The binder, an antibody Fv, covered a patch of a bacterial BrnT family toxin where several strands lie beside a short helix. Aromatic and aliphatic side chains lined this surface, with charged and polar ones on the helix and neighbouring loops. All structures and outcomes here were computed, and none was measured.

Target sequence: MNLIYNGFEWDKGNTDKSFLKHGVSCEEAEQIFGLDPFIFEDSKHSTLQEKRFIALGETISAKLLFIAFTLRKNLLRIISARPMSQKERTWHENQRKKESF

Starting design: VH: QVQLQQSGAELARPGASVKLSCKASGYTSTYDDSNWVKQRTGQGLEWIGEIMTLFDVTYYNEKFKGKATLTADKSSSTAYMQLSSLTSEDSAVYFCTRPLDSDTGDDAYFAYWGQGTLVTVSA VL: QAVVTQESALTTSPGETVTLTCRSSTGAITTSNHANWVQEKPDHLFTGLIGGTSNRLPGVPARFSGSLIGDKAALTITGAQTEDEAIYFCALVYVEYSVFGGGTKLTVL

Predicted structure:
Amino acid sequence: MNLIYNGFEWDKGNTDKSFLKHGVSCEEAEQIFGLDPFIFEDSKHSTLQEKRFIALGETISAKLLFIAFTLRKNLLRIISARPMSQKERTWHENQRKKESF
Amino acid sequence: QVQLQQSGAELARPGASVKLSCKASGYTSTYDDSNWVKQRTGQGLEWIGEIMTLFDVTYYNEKFKGKATLTADKSSSTAYMQLSSLTSEDSAVYFCTRPLDSDTGDDAYFAYWGQGTLVTVSA
Amino acid sequence: QAVVTQESALTTSPGETVTLTCRSSTGAITTSNHANWVQEKPDHLFTGLIGGTSNRLPGVPARFSGSLIGDKAALTITGAQTEDEAIYFCALVYVEYSVFGGGTKLTVL
């Protein structure tokens, strides 16, 4: 899935949330969107008014992240960011191997 | 509160198929993953398989490949298991079980359990 | 595939500390096996107790704890109570499959 967005939306409601909860900074979370992440629609949490998505990707420092996000007026709003689980890392590694070959 | 509600008891003939359901309520995880487990009378638990709906991945215990088919409906948080070509050895109680409902990517895979569905295959 | 072995039965008394163990045929159990512990009470009432080797699930009494002891996963009940009489299953979680042990019947007299 190719995303079109003009930047990130940060406010008081999401700026510190993932760092305080999971130790993932805003800067780390933004990085994965420039480094070819895997994107899924989160149909369980999407509405007609607001689609929600999941990104699985890697930071510049090779940190593996799971990010929930939405798009608002062509801005990317990160809802939460955390390290990948073991099953997520395994899936991600397998997909990257397929892309290499 | 997470609750897993399974479909009612099944009485089937040898060679038939049955389809069991397991509906989750109060479960908020994006993954919506389900495991299925078999328990024969007076015996332990056998893991049948796992369906991971976000990744569209299904894993099966080798013993149950060709016997069990796992599917899911994301919109209703309902998992299904079809058992085919039934024999008396398929008579058991079948459980669905789900991982802990957490956004931390935790390692609790059998946190919530359905009430079980009795399948009886008549001779 | 791994075979997971547990004690078939243990007996304890109220107030005593009892430890149930879980062993894998393929070698030492580590945190990478994500041992889970599940309690079965009559009639088919299953409750998750422990995930990820040592993480007590919400609502589980503090007397239940999980650990690794040598090559085994362990469930310890510190100060057993009569309501703890149940069957306890260990499960090991691998990437593409999971395996349950045979279960331990705990009697509290």

Binder residues carry HC (heavy chain) or LC (light chain), and all others belong to the target. Numbering is sequential along each chain and follows no antibody scheme.

The first trial made HC L54F, in CDR-H2. The old leucine had no assignable contacts, because the starting design could not be placed reliably on the target. With this substitution, predicted binding went up. The phenylalanine lay against Phe40 and Ile54, and its broad ring probably covered these hydrophobic strand residues better than leucine could. This design became the running best.

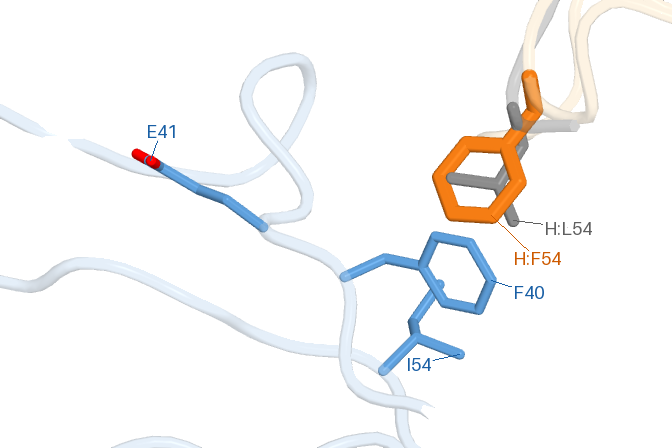
HC L54F beside target Phe40, Glu41 and Ile54, with the old side chain gray, the new one orange and target residues blue. Dashes in these pictures mark polar contacts in a single prediction; the discussion ignores those that don't recur across predictions.

HC Y31W, in CDR-H1, replaced a tyrosine that rested on Phe66 and Glu88 and hydrogen-bonded to the latter. Against the running best, it lost on predicted binding. The variant had no dependable pose, so it was only a guess that the indole was too bulky.

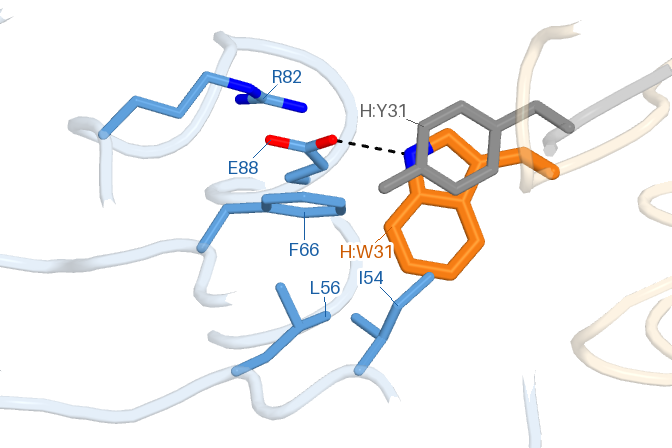
HC Y31W with target Ile54, Leu56, Phe66, Arg82 and Glu88.

HC F55I changed a CDR-H2 phenylalanine that touched Phe40, Leu56, Glu88 and Trp91. The predicted effect on binding was a large reduction, and the pose became uncertain. Isoleucine is hydrophobic too, but it branches right next to the backbone, which may have suited this loop poorly.

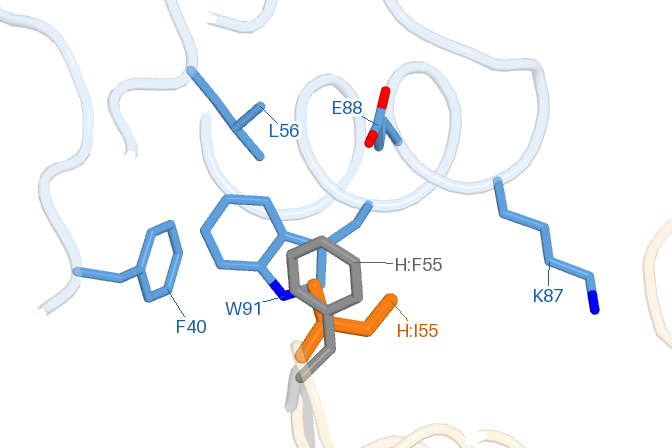
HC F55I laid onto the earlier design's pose, with target Phe40, Leu56, Glu88 and Trp91.

HC Y27D+F55W enlarged that same phenylalanine and put a charge in place of a CDR-H1 tyrosine that grazed Lys44. The pair was expected to lower affinity. No reliable pose emerged, and this trial alone could not apportion the loss.

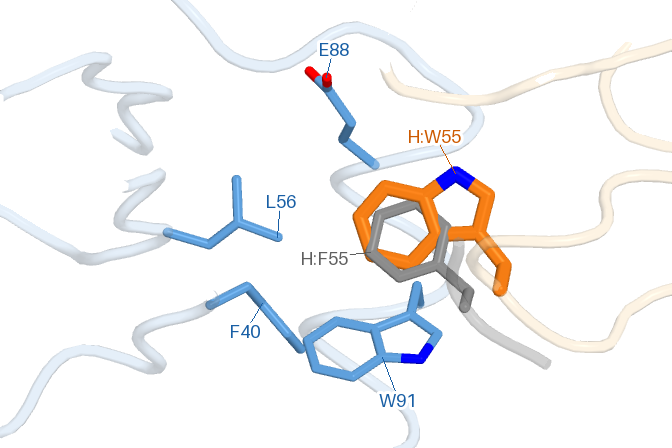
HC F55W, one of the two substitutions, with target Phe40, Leu56, Glu88 and Trp91.

HC E50D shortened a CDR-H2 glutamate that formed a salt bridge with Lys87. Predicted binding stayed about flat, and the glutamate was kept. Aspartate made the same bridge, presumably because the flexible lysine could reach either carboxylate.

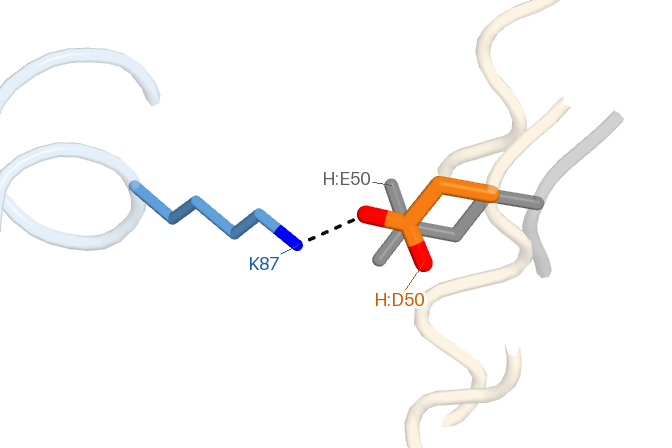
HC E50D with target Lys87.

HC Y27F removed the hydroxyl from the tyrosine that brushed Lys44. It roughly tied with the running best on predicted binding and was not carried forward. The phenylalanine made no consistent contact, suggesting that the original touch had mattered little.

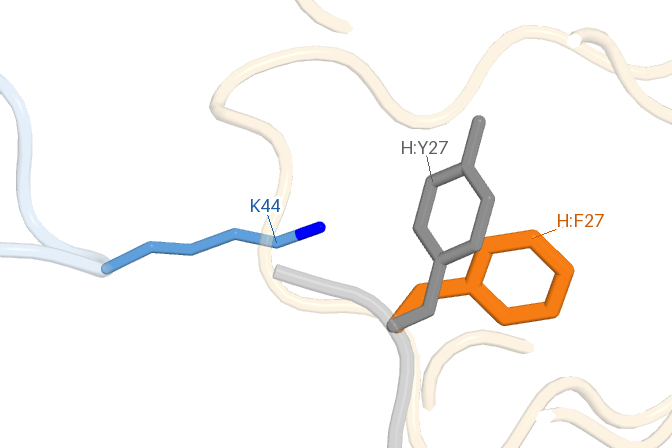
HC Y27F with target Lys44.

HC T30D+F54L altered two contacts. HC Thr30, in CDR-H1, hydrogen-bonded to Asp42 and His45 and lay against Asp42 and Ile54, while HC Phe54 covered Phe40 and Ile54. The computed effect was a reduction in binding, with no trustworthy pose. Restoring leucine undid the first gain, and a carboxylate beside Asp42 could have been repelled, though the aspartate was not tested alone.

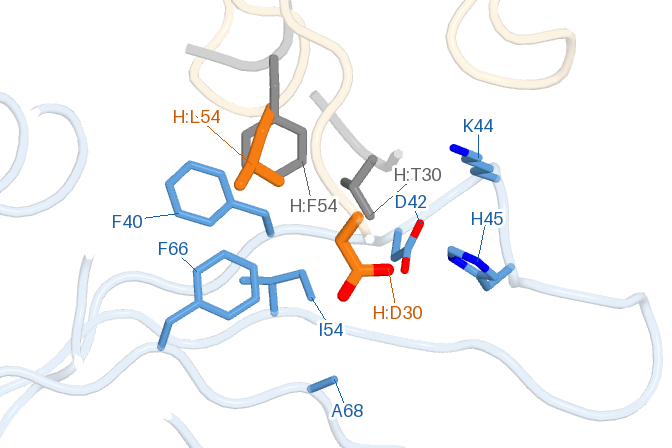
HC T30D+F54L with target Phe40, Asp42, Lys44, His45 and Ile54.

HC F54W+F55Y enlarged both CDR-H2 rings, which together covered Phe40, Ile54, Leu56, Glu88 and Trp91. This was expected to lower affinity sharply. The binder could no longer be placed with confidence. Added bulk or polarity on a hydrophobic patch was a plausible cause, but neither substitution could be singled out.

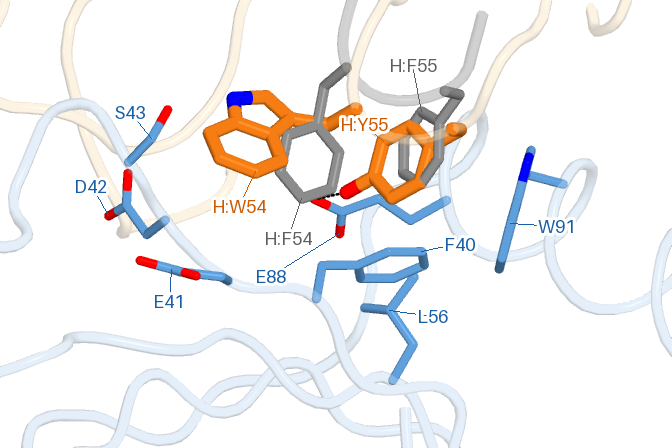
HC F54W+F55Y with target Phe40, Glu41, Asp42, Leu56, Glu88 and Trp91.

HC D103E lengthened a CDR-H3 aspartate that had a salt bridge with Lys21 and a backbone hydrogen bond to Arg82. Modelled binding held about level, so the aspartate stayed. Both interactions survived, and acid length again seemed unimportant.

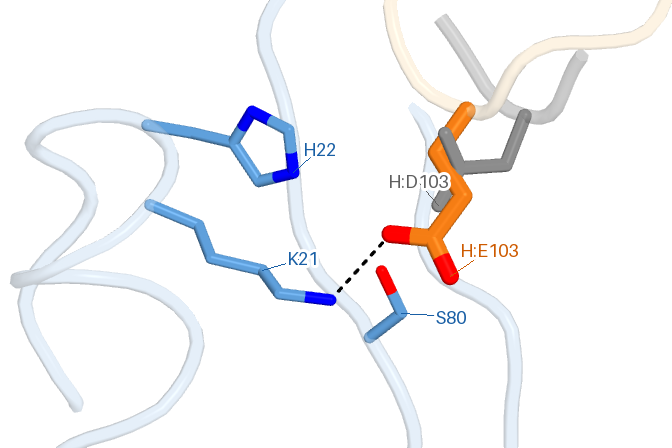
HC D103E with target Lys21, His22 and Ser80.

HC F55W was then tried alone, replacing the ring that met Phe40, Leu56, Glu88 and Trp91. It was predicted to bind less well than the running best, and its pose was unreliable. Tryptophan, perhaps too large here, was thus enough to cause a loss without HC Y27D.

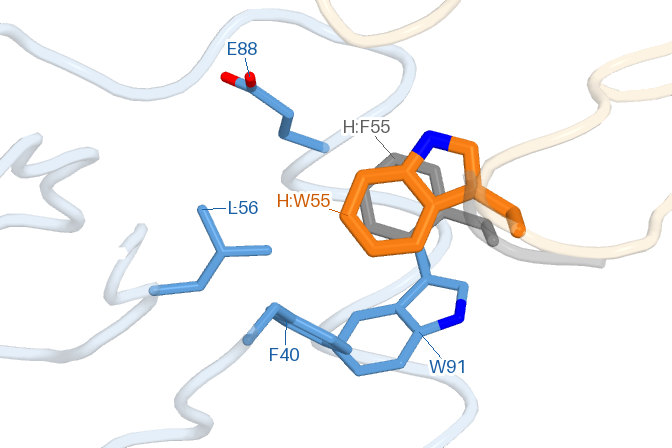
HC F55W with target Phe40, Leu56, Glu88 and Trp91.

HC D106N neutralized a CDR-H3 aspartate that had no persistent target contact. The predicted effect was roughly neutral, and the running best stood. Asparagine found no partner either, so the charge apparently contributed little.

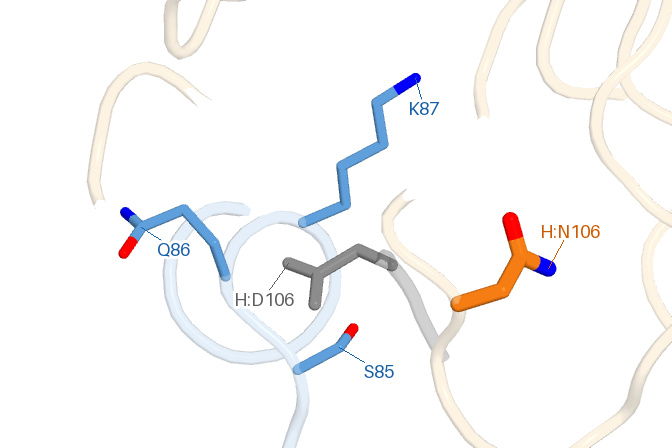
HC D106N near target Ser85, Gln86 and Lys87.

HC F55L put an aliphatic side chain in place of the ring touching Phe40, Leu56, Glu88 and Trp91. It was expected to raise affinity, and became the running best. Leucine packed only on Trp91, but added a backbone hydrogen bond to it, while LC Val95 gained contact with Gln86. Being smaller than phenylalanine and branched farther out than isoleucine, leucine may have let the binder settle better against the helix.

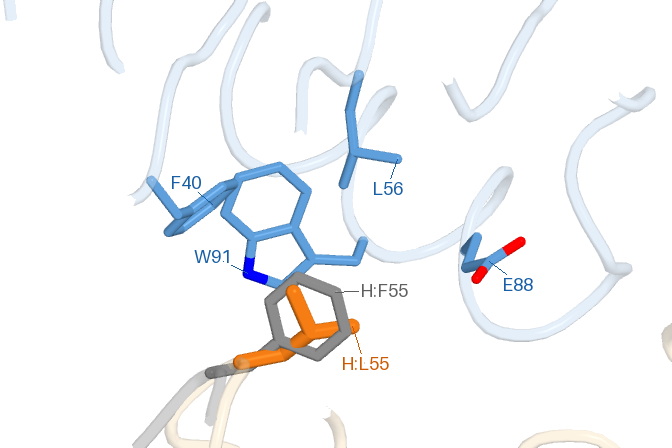
HC F55L with target Phe40, Leu56, Glu88 and Trp91.

HC S102D+T104S changed two CDR-H3 residues, a serine with no lasting contact and a threonine that skimmed His22 and Arg82. Predicted binding rose, and both were carried forward in the new running best. HC Asp102 still had no steady partner and HC Ser104 only brushed Arg82, but HC Leu55 now reached Phe40. The local contacts did not explain the gain. A small shift in pose might have, and neither substitution could be credited alone.

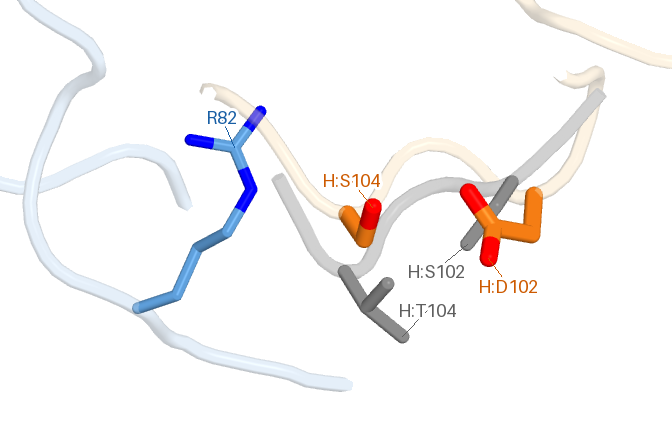
HC S102D+T104S with target Arg82.

LC V95L lengthened a CDR-L3 valine that sat against Gln86 and Thr90 on the helix. Against the running best, it lost on computed binding. Leucine kept Gln86 but gave up Thr90, suggesting that the compact valine fitted this spot better.

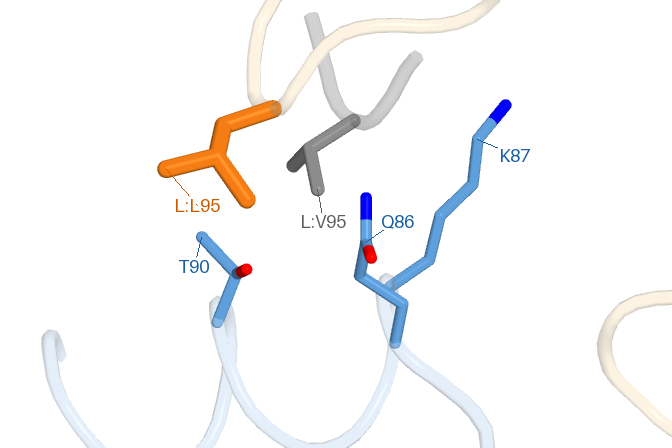
LC V95L with target Gln86, Lys87 and Thr90.

HC G105M added a long side chain to a CDR-H3 glycine that lightly touched Arg82 and Ser85. The modelled effect was weaker binding. Methionine made no stable contact, and the loop may have needed glycine's small size or backbone freedom to approach the target.

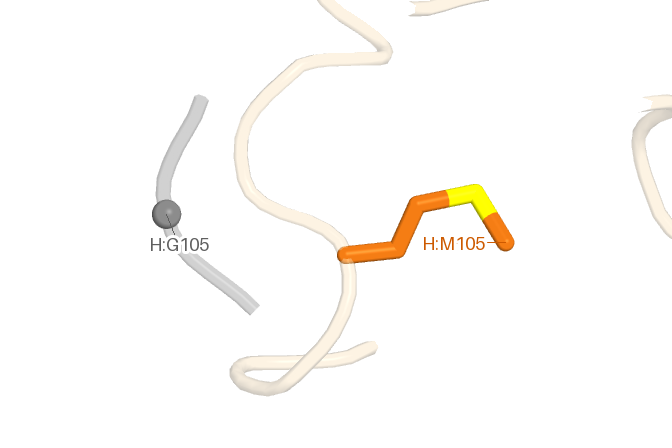
HC G105M, with the old binder laid onto the new pose and no target residue close enough to draw.

LC H34E replaced a CDR-L1 histidine that had no regular contact. It was expected to leave affinity about the same, and was not kept. The glutamate just reached Gln86, apparently too lightly to matter.

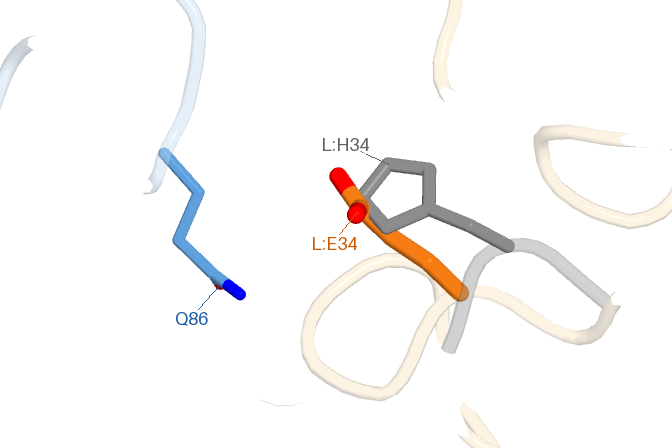
LC H34E with target Gln86.

HC Y31W was tried again on the current running best, where the tyrosine still lay on Phe66 and Glu88 and hydrogen-bonded to Glu88. Predicted binding went down. Tryptophan kept those interactions and added Phe40, Ile54 and Leu56. However, HC Thr30 lost its hydrogen bond and packing with Asp42, and HC Phe54 lost Phe40. The indole seemed to win its contacts by displacing its neighbours.

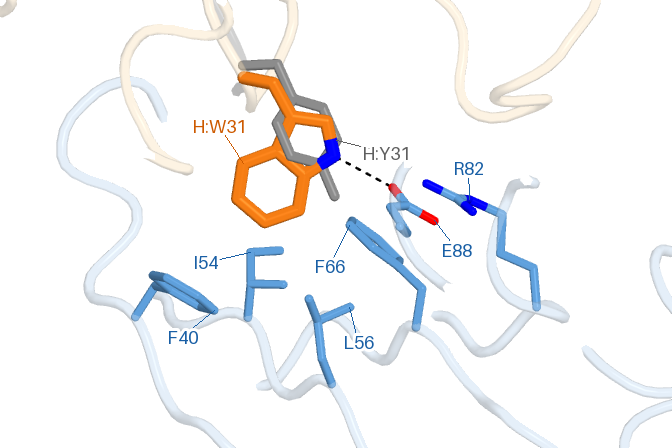
HC Y31W with target Phe40, Ile54, Leu56, Phe66, Arg82 and Glu88.

HC G105I put a branched side chain on the glycine that grazed Arg82 and Ser85. It fell behind the running best on predicted binding. Like methionine, isoleucine held no steady contact, again suggesting that the loop had little use for bulk here.

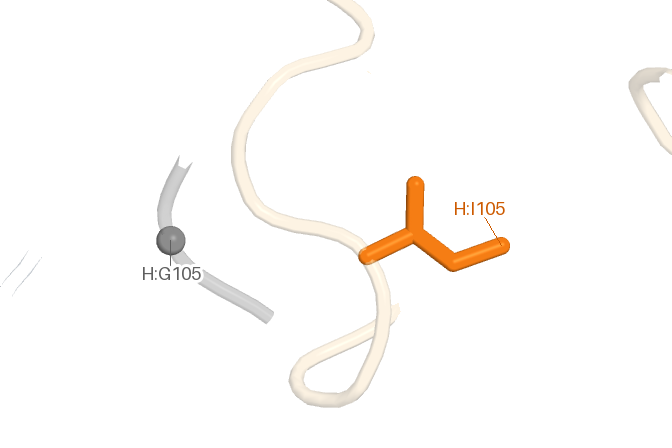
HC G105I, with the old binder laid onto the new pose and no target residue close enough to draw.

The best design overall carried HC L54F+F55L+S102D+T104S. It was predicted to bind far better than the start, with moderate confidence in the modelled interface.

Final design: VH: QVQLQQSGAELARPGASVKLSCKASGYTSTYDDSNWVKQRTGQGLEWIGEIMTFLDVTYYNEKFKGKATLTADKSSSTAYMQLSSLTSEDSAVYFCTRPLDDDSGDDAYFAYWGQGTLVTVSA VL: QAVVTQESALTTSPGETVTLTCRSSTGAITTSNHANWVQEKPDHLFTGLIGGTSNRLPGVPARFSGSLIGDKAALTITGAQTEDEAIYFCALVYVEYSVFGGGTKLTVL

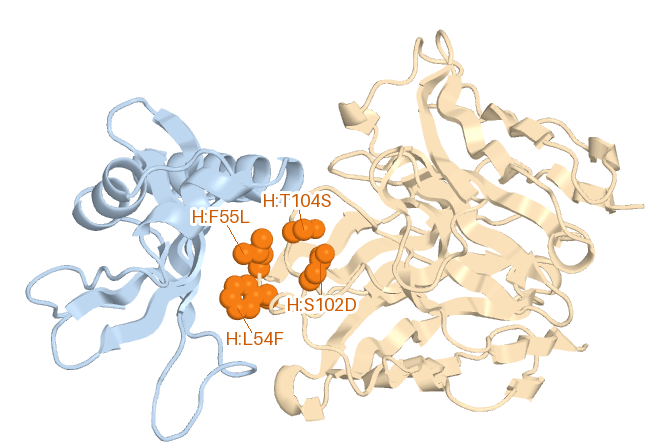
The final complex, with the target pale blue, the binder pale orange and side chains that differ from the start as orange spheres.

For this target, the predictions favored closely sized hydrophobic side chains over the strands and helix: phenylalanine at HC 54 on Phe40 and Ile54, leucine at HC 55 on Phe40 and Trp91, tyrosine at HC 31 on Phe66 and Glu88, and valine at LC 95 on Gln86 and Thr90.

Polar contacts surrounded that core. HC Thr30 hydrogen-bonded to Asp42 and His45, and HC Asp32 formed a salt bridge with Lys44, while HC Thr28 and HC Ser29 made backbone hydrogen bonds to the same loop. Lys87 paired with an acid at HC 50 and was packed by HC Met52 and HC Tyr109. In CDR-H3, HC Asp103 made a backbone hydrogen bond to Arg82, and HC Asp106 lay against Ser85. Either acid served at HC 50 and HC 103, and HC Asp102 and HC Ser104 were favored as a pair.

The predictions argued against tryptophan at HC 31 or HC 55, isoleucine at HC 55, leucine at HC 54 or LC 95, enlarging both CDR-H2 rings together, and bulky replacements for HC Gly105. They favored side chains that left their neighbours' contacts in place, even over larger ones that touched more of the target.